Q: An oily phenylalanine sits on the helical face of this target, a Ligase-CoA domain-containing protein from a Clostridiales bacterium, possibly just one domain of it. How does the minibinder meet that face?

The target sequence is: METIEELIDTSKAFSMLEQLPKGNRIAILTEAGGPGVISMDVVGNAPKVQMAKFSPATEAKLRQILPPMALISHPDGYVDMTAAADGPQHAEALEALLRDEGVDSVLLLSVPPTFLTPPEIAEAVGEKMPLAKQLGKPVFACFLAGAWVQAAHAEMERMGIPTFEMPQRAAQALVNVTKYGQIRREREAEIHG

The starting binder is: NDDDDDFYRSMMRVTYSMAMSVERRMRRNDDDDDDDGDDLRRLFYFLLSILKLLLSYFFGYYN

Structure prediction before any mutation:
Amino acid sequence: METIEELIDTSKAFSMLEQLPKGNRIAILTEAGGPGVISMDVVGNAPKVQMAKFSPATEAKLRQILPPMALISHPDGYVDMTAAADGPQHAEALEALLRDEGVDSVLLLSVPPTFLTPPEIAEAVGEKMPLAKQLGKPVFACFLAGAWVQAAHAEMERMGIPTFEMPQRAAQALVNVTKYGQIRREREAEIHG
Amino acid sequence: NDDDDDFYRSMMRVTYSMAMSVERRMRRNDDDDDDDGDDLRRLFYFLLSILKLLLSYFFGYYN
Repeated sequence: METIEELIDTSKAFSMLEQLPKGNRIAILTEAGGPGVISMDVVGNAPKVQMAKFSPATEAKLRQILPPMALISHPDGYVDMTAAADGPQHAEALEALLRDEGVDSVLLLSVPPTFLTPPEIAEAVGEKMPLAKQLGKPVFACFLAGAWVQAAHAEMERMGIPTFEMPQRAAQALVNVTKYGQIRREREAEIHG
Repeated sequence: NDDDDDFYRSMMRVTYSMAMSVERRMRRNDDDDDDDGDDLRRLFYFLLSILKLLLSYFFGYYN
């Protein structure tokens, strides 16, 4: 661990997750491009971790769900819902990503101002956490700045979503638990005869 | 193995919870010059050192 922040963030992630990511393919679900780019840079610089590549079926489903101006797979593994996305659009987009066999985990990024308040977004996304747990696919979140951020983070953490105050911190924590999952699976494969 | 991982993950959870509780108390006392503030800072960094050791175990850095 390089910094005190990384130590704390990685420890938080390990303390909250019931299941480690089963693979190394990360999807990013955001409302704005800036945090998305920062997070993609962290994933892109991490060895043995990569952005997901959505199936054509997933891309079609997202196009059906999201506002017309949303960016899907531009680039691969990245979805910008825009600030106009409502609660059902957040929830259904998350579910579509979770059900994609090429996605092992999801990083949710929210940047105020948005059509919904941060707590409303947290509630909508939280509705899909039983599915995420069933599929064994962790969801990490970062809500940037705003009057509602602490409340949204608290609600999401009650639902089993580790939350972080900056997109690079969330991305790095997710990368770290992903790497550990790979190490553990490699060790288990070597031990089991 | 699974039993060892469960043990260390439990230790991580407890240690993390304690560290965050101490950090919250530090924020209430951050501008104080009293010995309680210094003791809280020392305790906080001790707990961070335990977290670092536990993470080293998980990532195999204990060589």

A: The structures are computed, and every verdict on binding is a prediction drawn from a modeled interface, not a measurement. The binder's second helix lies against target Leu7, Ile8, Phe14 and Tyr180. Its first helix runs past target Ser11 and Ser15 and offers aspartates to target Arg184.

Q: The first trial is R13A+F58L. Binder Arg13 rests on target Ser15 and hydrogen-bonds to its backbone, while binder Phe58 touches target Phe14 and Tyr180. What happens?

A: The variant is expected to be a stronger binder, and both changes carry forward. Ala13 still touches Ser15 without the hydrogen bond, and Leu58 keeps both aromatic partners. Binder Arg9 gains contact with target Leu20, and binder Tyr16 with target Ile8. Smaller side chains may let the helices settle closer, though neither change can be credited alone.

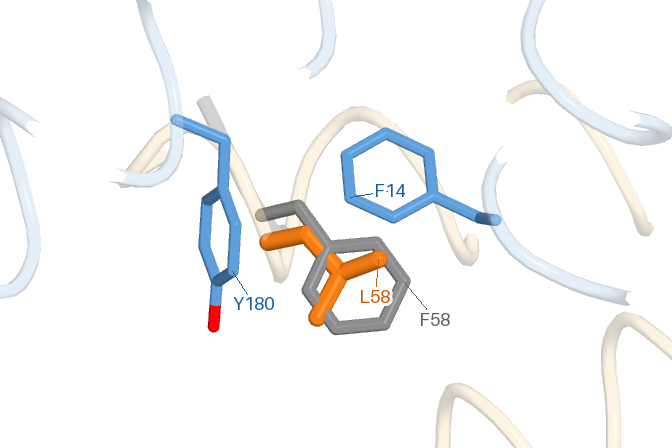
F58L beside target Phe14 and Tyr180, with the old side chain gray, the new one orange and target residues blue. Only one of the repeated predictions is pictured each time, with dashes for its possible hydrogen bonds; only those that persist from model to model count as bonds in the text.

Q: What about L55Q+F59L? Binder Leu55 touches target Leu7, Thr10 and Phe14, and binder Phe59 lies against target Phe14, Asn176, Lys179, Tyr180 and Ile183.

A: This is expected to be a weaker binder than the best design so far, so it is dropped. Gln55 hydrogen-bonds to target Ser11 and the Leu7 backbone, but leaves Phe14. Leu59 reaches only Tyr180. The new polar bonds probably fail to repay the lost nonpolar contact.

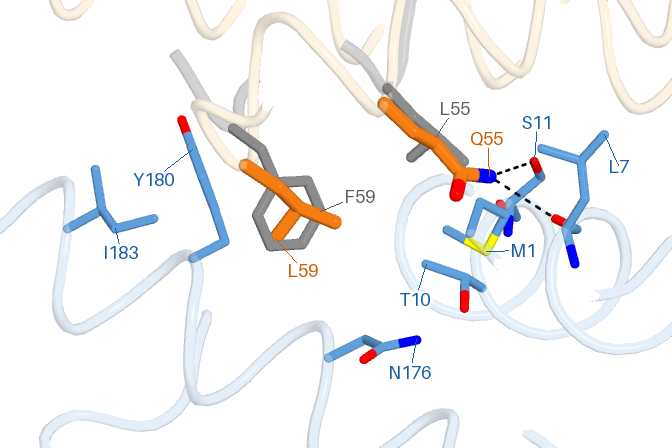
F59L and L55Q with target Leu7, Thr10, Ser11 and Tyr180.

Q: How does L51I+F59Y fare? Binder Leu51 touches target Leu7 and Ser11, and Phe59 has the same partners as before.

A: Again a weaker binder is expected, and neither change stays. Ile51 keeps the leucine's partners. Tyr59 holds Phe14 and Tyr180 and hydrogen-bonds to the Asn176 backbone, but loses Lys179 and Ile183. Its hydroxyl may pull the ring out of place, although isoleucine's branched shape could also matter.

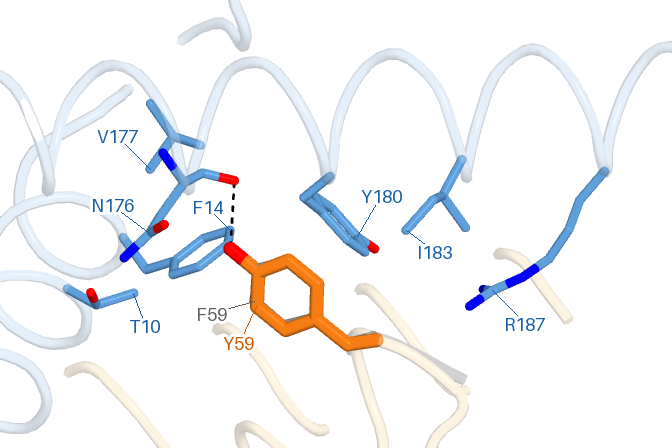
F59Y among target Phe14, Asn176, Tyr180 and Ile183.

Q: Take D5I+L58F. Binder Asp5 hydrogen-bonds to target Tyr180 and forms a salt bridge with target Arg184, while binder Leu58 touches Phe14 and Tyr180.

A: The pair is expected to make a far weaker binder and is discarded. No reliable bound structure emerges. Isoleucine can make neither of the aspartate's polar bonds, and since the starting design accommodates Phe58, suspicion falls mainly on position 5.

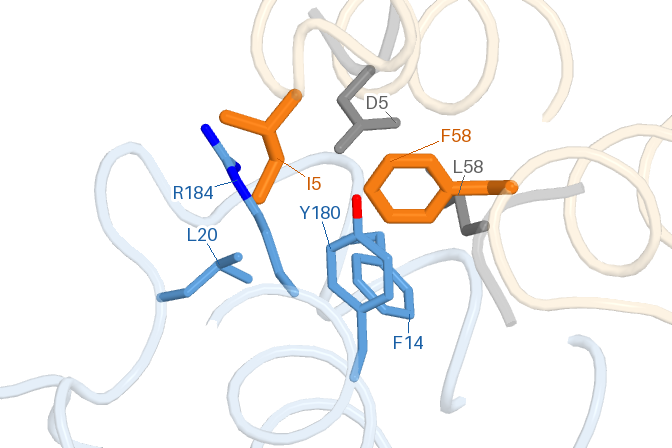
D5I and L58F, overlaid on the earlier design's pose, near target Phe14, Tyr180 and Arg184.

Q: And Y16W+K52E+L55A? Binder Tyr16 covers target Ile8, Ser11 and Lys12, binder Lys52 leans on target Leu7, and Leu55 touches Leu7, Thr10 and Phe14.

A: A far weaker binder is expected, with no trustworthy placement on the target, so these are left behind. Alanine may leave a gap over the nonpolar patch, tryptophan may be too bulky, and glutamate reverses a charge. Their effects cannot be separated.

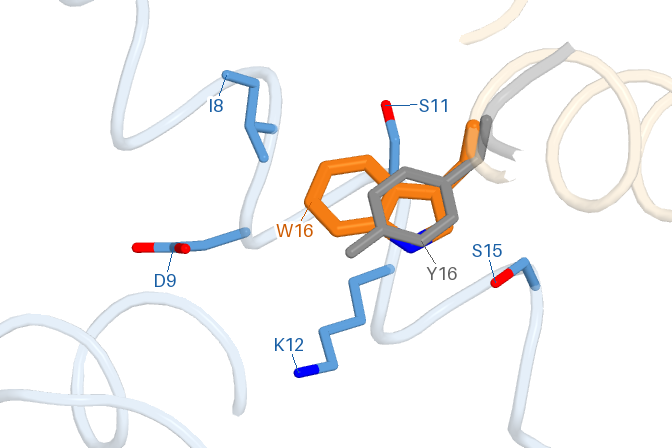
Y16W, set onto the earlier design's pose, beside target Ile8, Ser11 and Lys12.

Q: What comes of M12L+S56N? Binder Met12 touches target Ser11 and Phe14, and binder Ser56 has no consistent target contact.

A: It is expected to be a stronger binder and becomes the best design so far. Leu12 keeps the methionine's partners, and Asn56 still has no lasting contact. Binder Asp2 now rests against target Arg184 and Asp5 pairs with target Arg187, while Tyr16 loses Ile8. The less flexible leucine may fit more neatly, but the contacts do not settle which change helps.

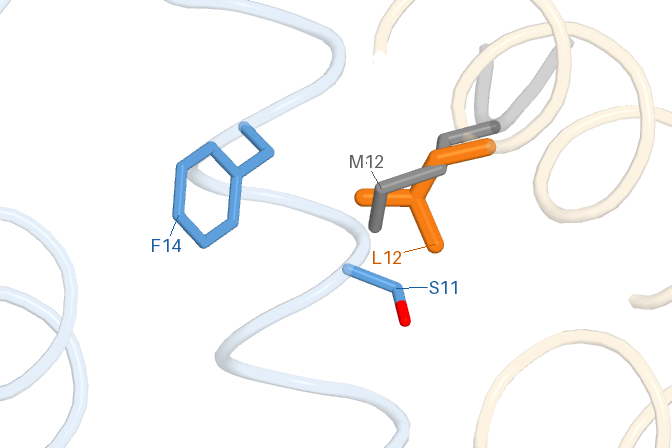
M12L next to target Ser11 and Phe14.

Q: Consider D2S+L12D+F59A. Binder Asp2 forms a salt bridge with Arg184 but lies near the like-charged target Glu188. Leu12 touches Ser11 and Phe14, and Phe59 now contacts target Met1, Phe14, Asn176, Lys179 and Tyr180.

A: This one is expected to be a much weaker binder and is not kept. Its position on the target is uncertain. Removing the ring while placing a charge beside Phe14 plausibly undoes the nonpolar core, and serine cannot form the salt bridge.

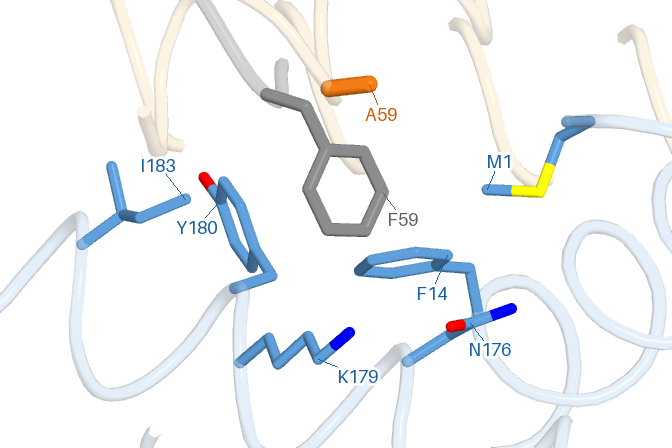
F59A, superimposed on the earlier design's pose, with target Met1, Phe14, Asn176 and Tyr180.

Q: What does D2N+K52Q do? Asp2 sits by Arg184 and Glu188, and Lys52 touches Leu7.

A: Predicted binding is about the same, so the best design so far stands. Asn2 touches both its neighbors and hydrogen-bonds to Glu188, while Gln52 still rests on Leu7. Losing the salt bridge may be offset by relief of the repulsion, and position 52 seems not to need its charge here.

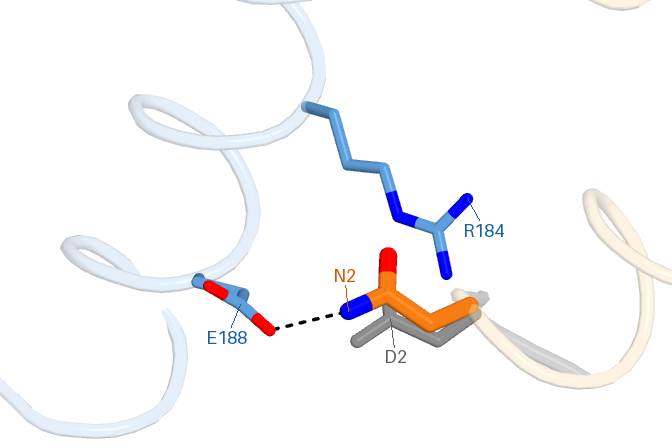
D2N beside target Arg184 and Glu188.

Q: How about D6Q+L12R+L51G? Binder Asp6 forms a salt bridge with Arg184, Leu12 touches Ser11 and Phe14, and Leu51 touches Leu7 and Ser11.

A: The result is expected to be a far weaker binder, with no dependable complex, and is set aside. Glutamine gives up the charge pairing, arginine brings a charge toward Phe14, and glycine removes a side chain and tends to loosen helices. Any of these could contribute.

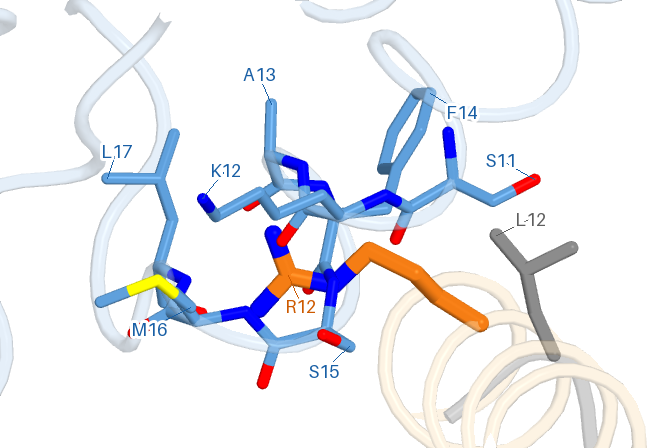
L12R, laid onto the earlier design's pose, near target Ser11, Phe14 and Ser15.

Q: Now L12K+M20Q+F59E. Binder Met20 touches target Ile8, while Leu12 and Phe59 both lie against Phe14.

A: Here a far weaker binder is expected, and nothing carries forward. The binding arrangement is unresolved. Each change makes a nonpolar contact residue polar or charged, and shielding such groups from water is likely costly.

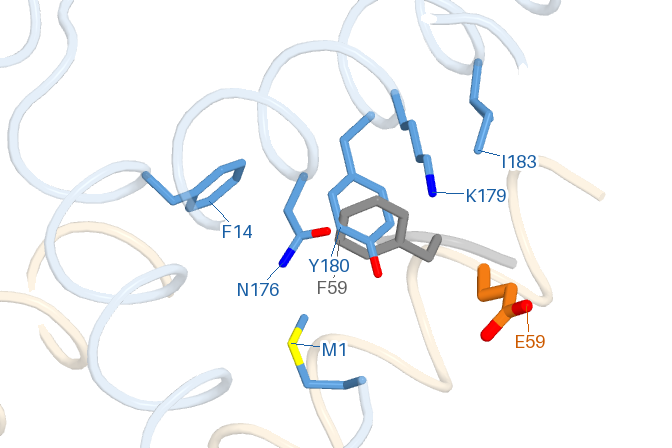
F59E with target Met1, Phe14, Asn176, Lys179 and Tyr180.

Q: What of M20H+F59I, with Met20 on Ile8 and Phe59 spanning Met1, Phe14, Asn176, Lys179 and Tyr180?

A: The variant is expected to be a much weaker binder and is dropped. His20 makes no lasting contact, and Ile59 keeps only Phe14 and Asn176. Isoleucine is nonpolar but probably lacks the ring's reach and flat face, though losing the Ile8 contact may share the blame.

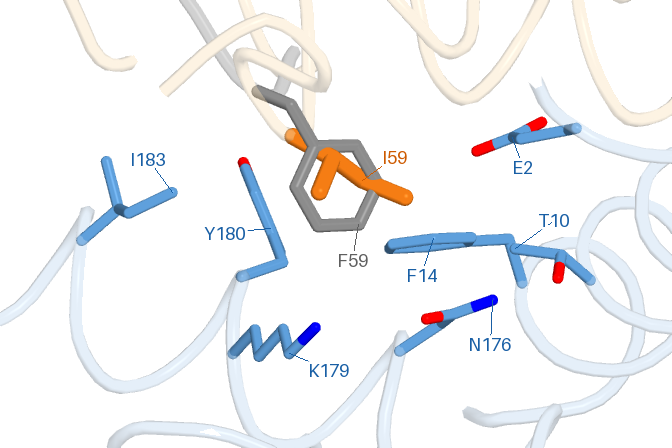
F59I among target Phe14, Asn176, Lys179 and Tyr180.

Q: And Y16H+L51D? Tyr16 lies over target Ser11, Lys12 and Ser15, and Leu51 over Leu7 and Ser11.

A: These are expected to give a far weaker binder, with no convincing bound structure, so neither stays. Aspartate would press a charge against nonpolar Leu7, a likely penalty, and histidine offers a smaller ring than tyrosine.

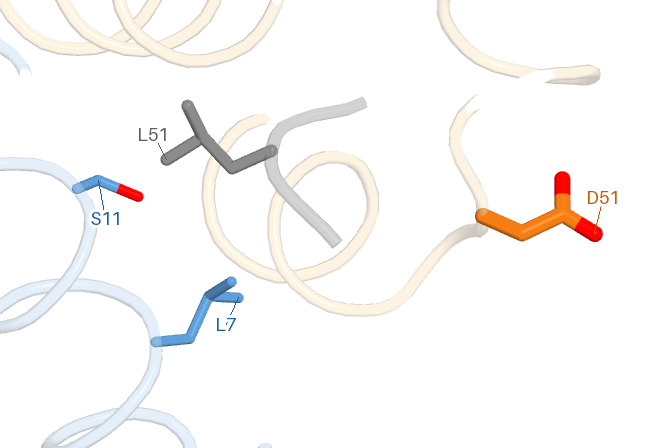
L51D, overlaid on the earlier design's pose, by target Leu7 and Ser11.

Q: What happens with L12Q+F59E? Leu12 and Phe59 meet target Phe14 from different binder helices.

A: Once more a far weaker binder is expected, and the pair is discarded. No placement is reliable. Even with Met20 intact and position 12 uncharged, polar groups around Phe14 appear unsuitable, though glutamate alone might account for the result.

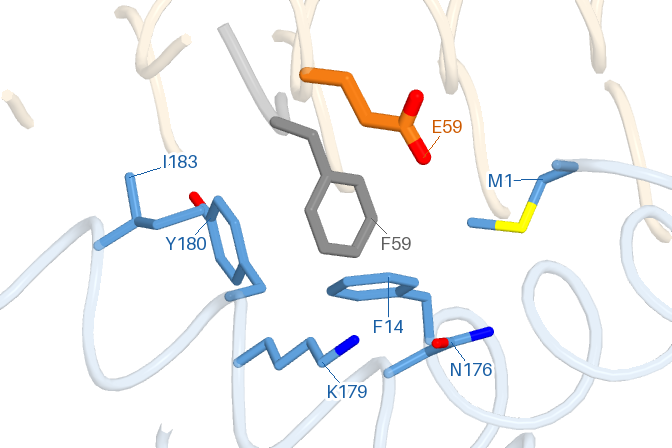
F59E, set onto the earlier design's pose, near target Phe14, Lys179 and Tyr180.

Q: How does D5T+F59Q fare? Asp5 hydrogen-bonds to Tyr180 and pairs with Arg187, and Phe59 sits against Phe14, Tyr180 and their neighbors.

A: It is expected to be a much weaker binder, without a well-defined complex, and is not adopted. Threonine cannot form the salt bridge, and glutamine, though neutral, probably makes a poor substitute for an aromatic surface.

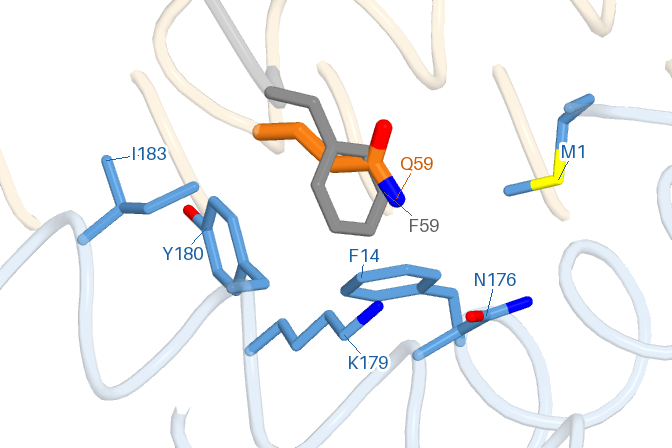
F59Q with target Met1, Phe14, Asn176 and Tyr180.

Q: What about R9L+L51M+L55V? Binder Arg9 touches target Leu20 and lies near the like-charged Arg184. Leu51 touches Leu7 and Ser11, and Leu55 touches Met1, Thr10 and Phe14.

A: This combination is expected to be a stronger binder, and all its changes carry forward. Leu9 settles on Phe14, Met51 on Leu7 and Ile8, and Val55 on Met1 and Leu7. Asp2 gains a backbone hydrogen bond to Arg184, while binder Leu48 loses Leu7. Swapping a repulsive charge for nonpolar contact is a plausible reason, but no change is tested alone.

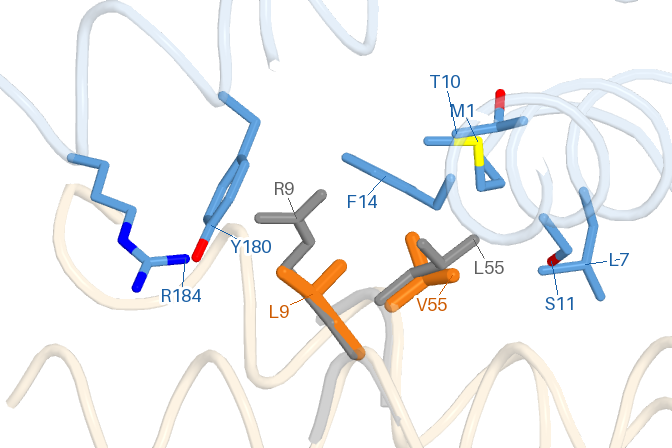
L55V and R9L with target Met1, Leu7, Phe14 and Arg184.

Q: Which design comes out best overall?

A: That one, carrying R9L+M12L+R13A+L51M+L55V+S56N+F58L. It is expected to be a far stronger binder than the start, and its interface is predicted with confidence.

Its sequence is: NDDDDDFYLSMLAVTYSMAMSVERRMRRNDDDDDDDGDDLRRLFYFLLSIMKLLVNYLFGYYN

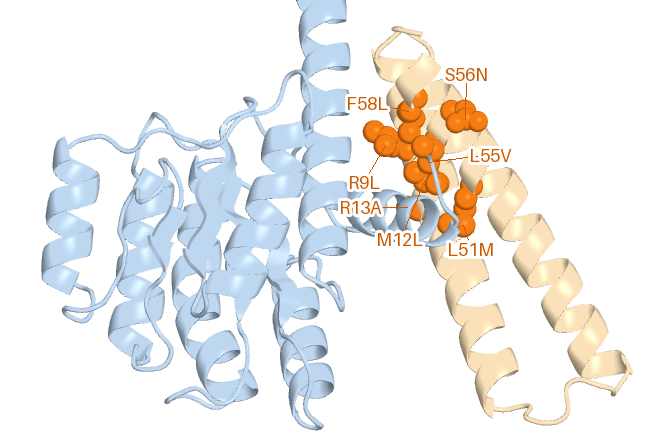
The whole final complex, with the target pale blue, the binder pale orange and side chains that differ from the start as orange spheres.

Q: What does this target want from a binder?

A: The predictions favor a nonpolar core around target Phe14 and Tyr180, built from binder Phe59 and leucines at 9, 12 and 58. Every variant replacing Phe59 is predicted to be weaker, though each also carries other changes. Along target Met1, Ile4, Leu7 and Ile8, they favor nonpolar side chains at binder positions 20, 48, 51 and 55, with Tyr16 covering Ile8, Ser11 and Lys12.

At the edge, they favor binder Asp5 and Asp6 facing target Tyr180, Arg184 and Arg187. Binder positions 2 and 52 appear to accept neutral amides, and alanine suffices at 13. The predictions argue against charged or polar groups at binder positions 12, 51 and 59, against stripping core side chains down to alanine or glycine, and possibly against a positive charge near target Arg184.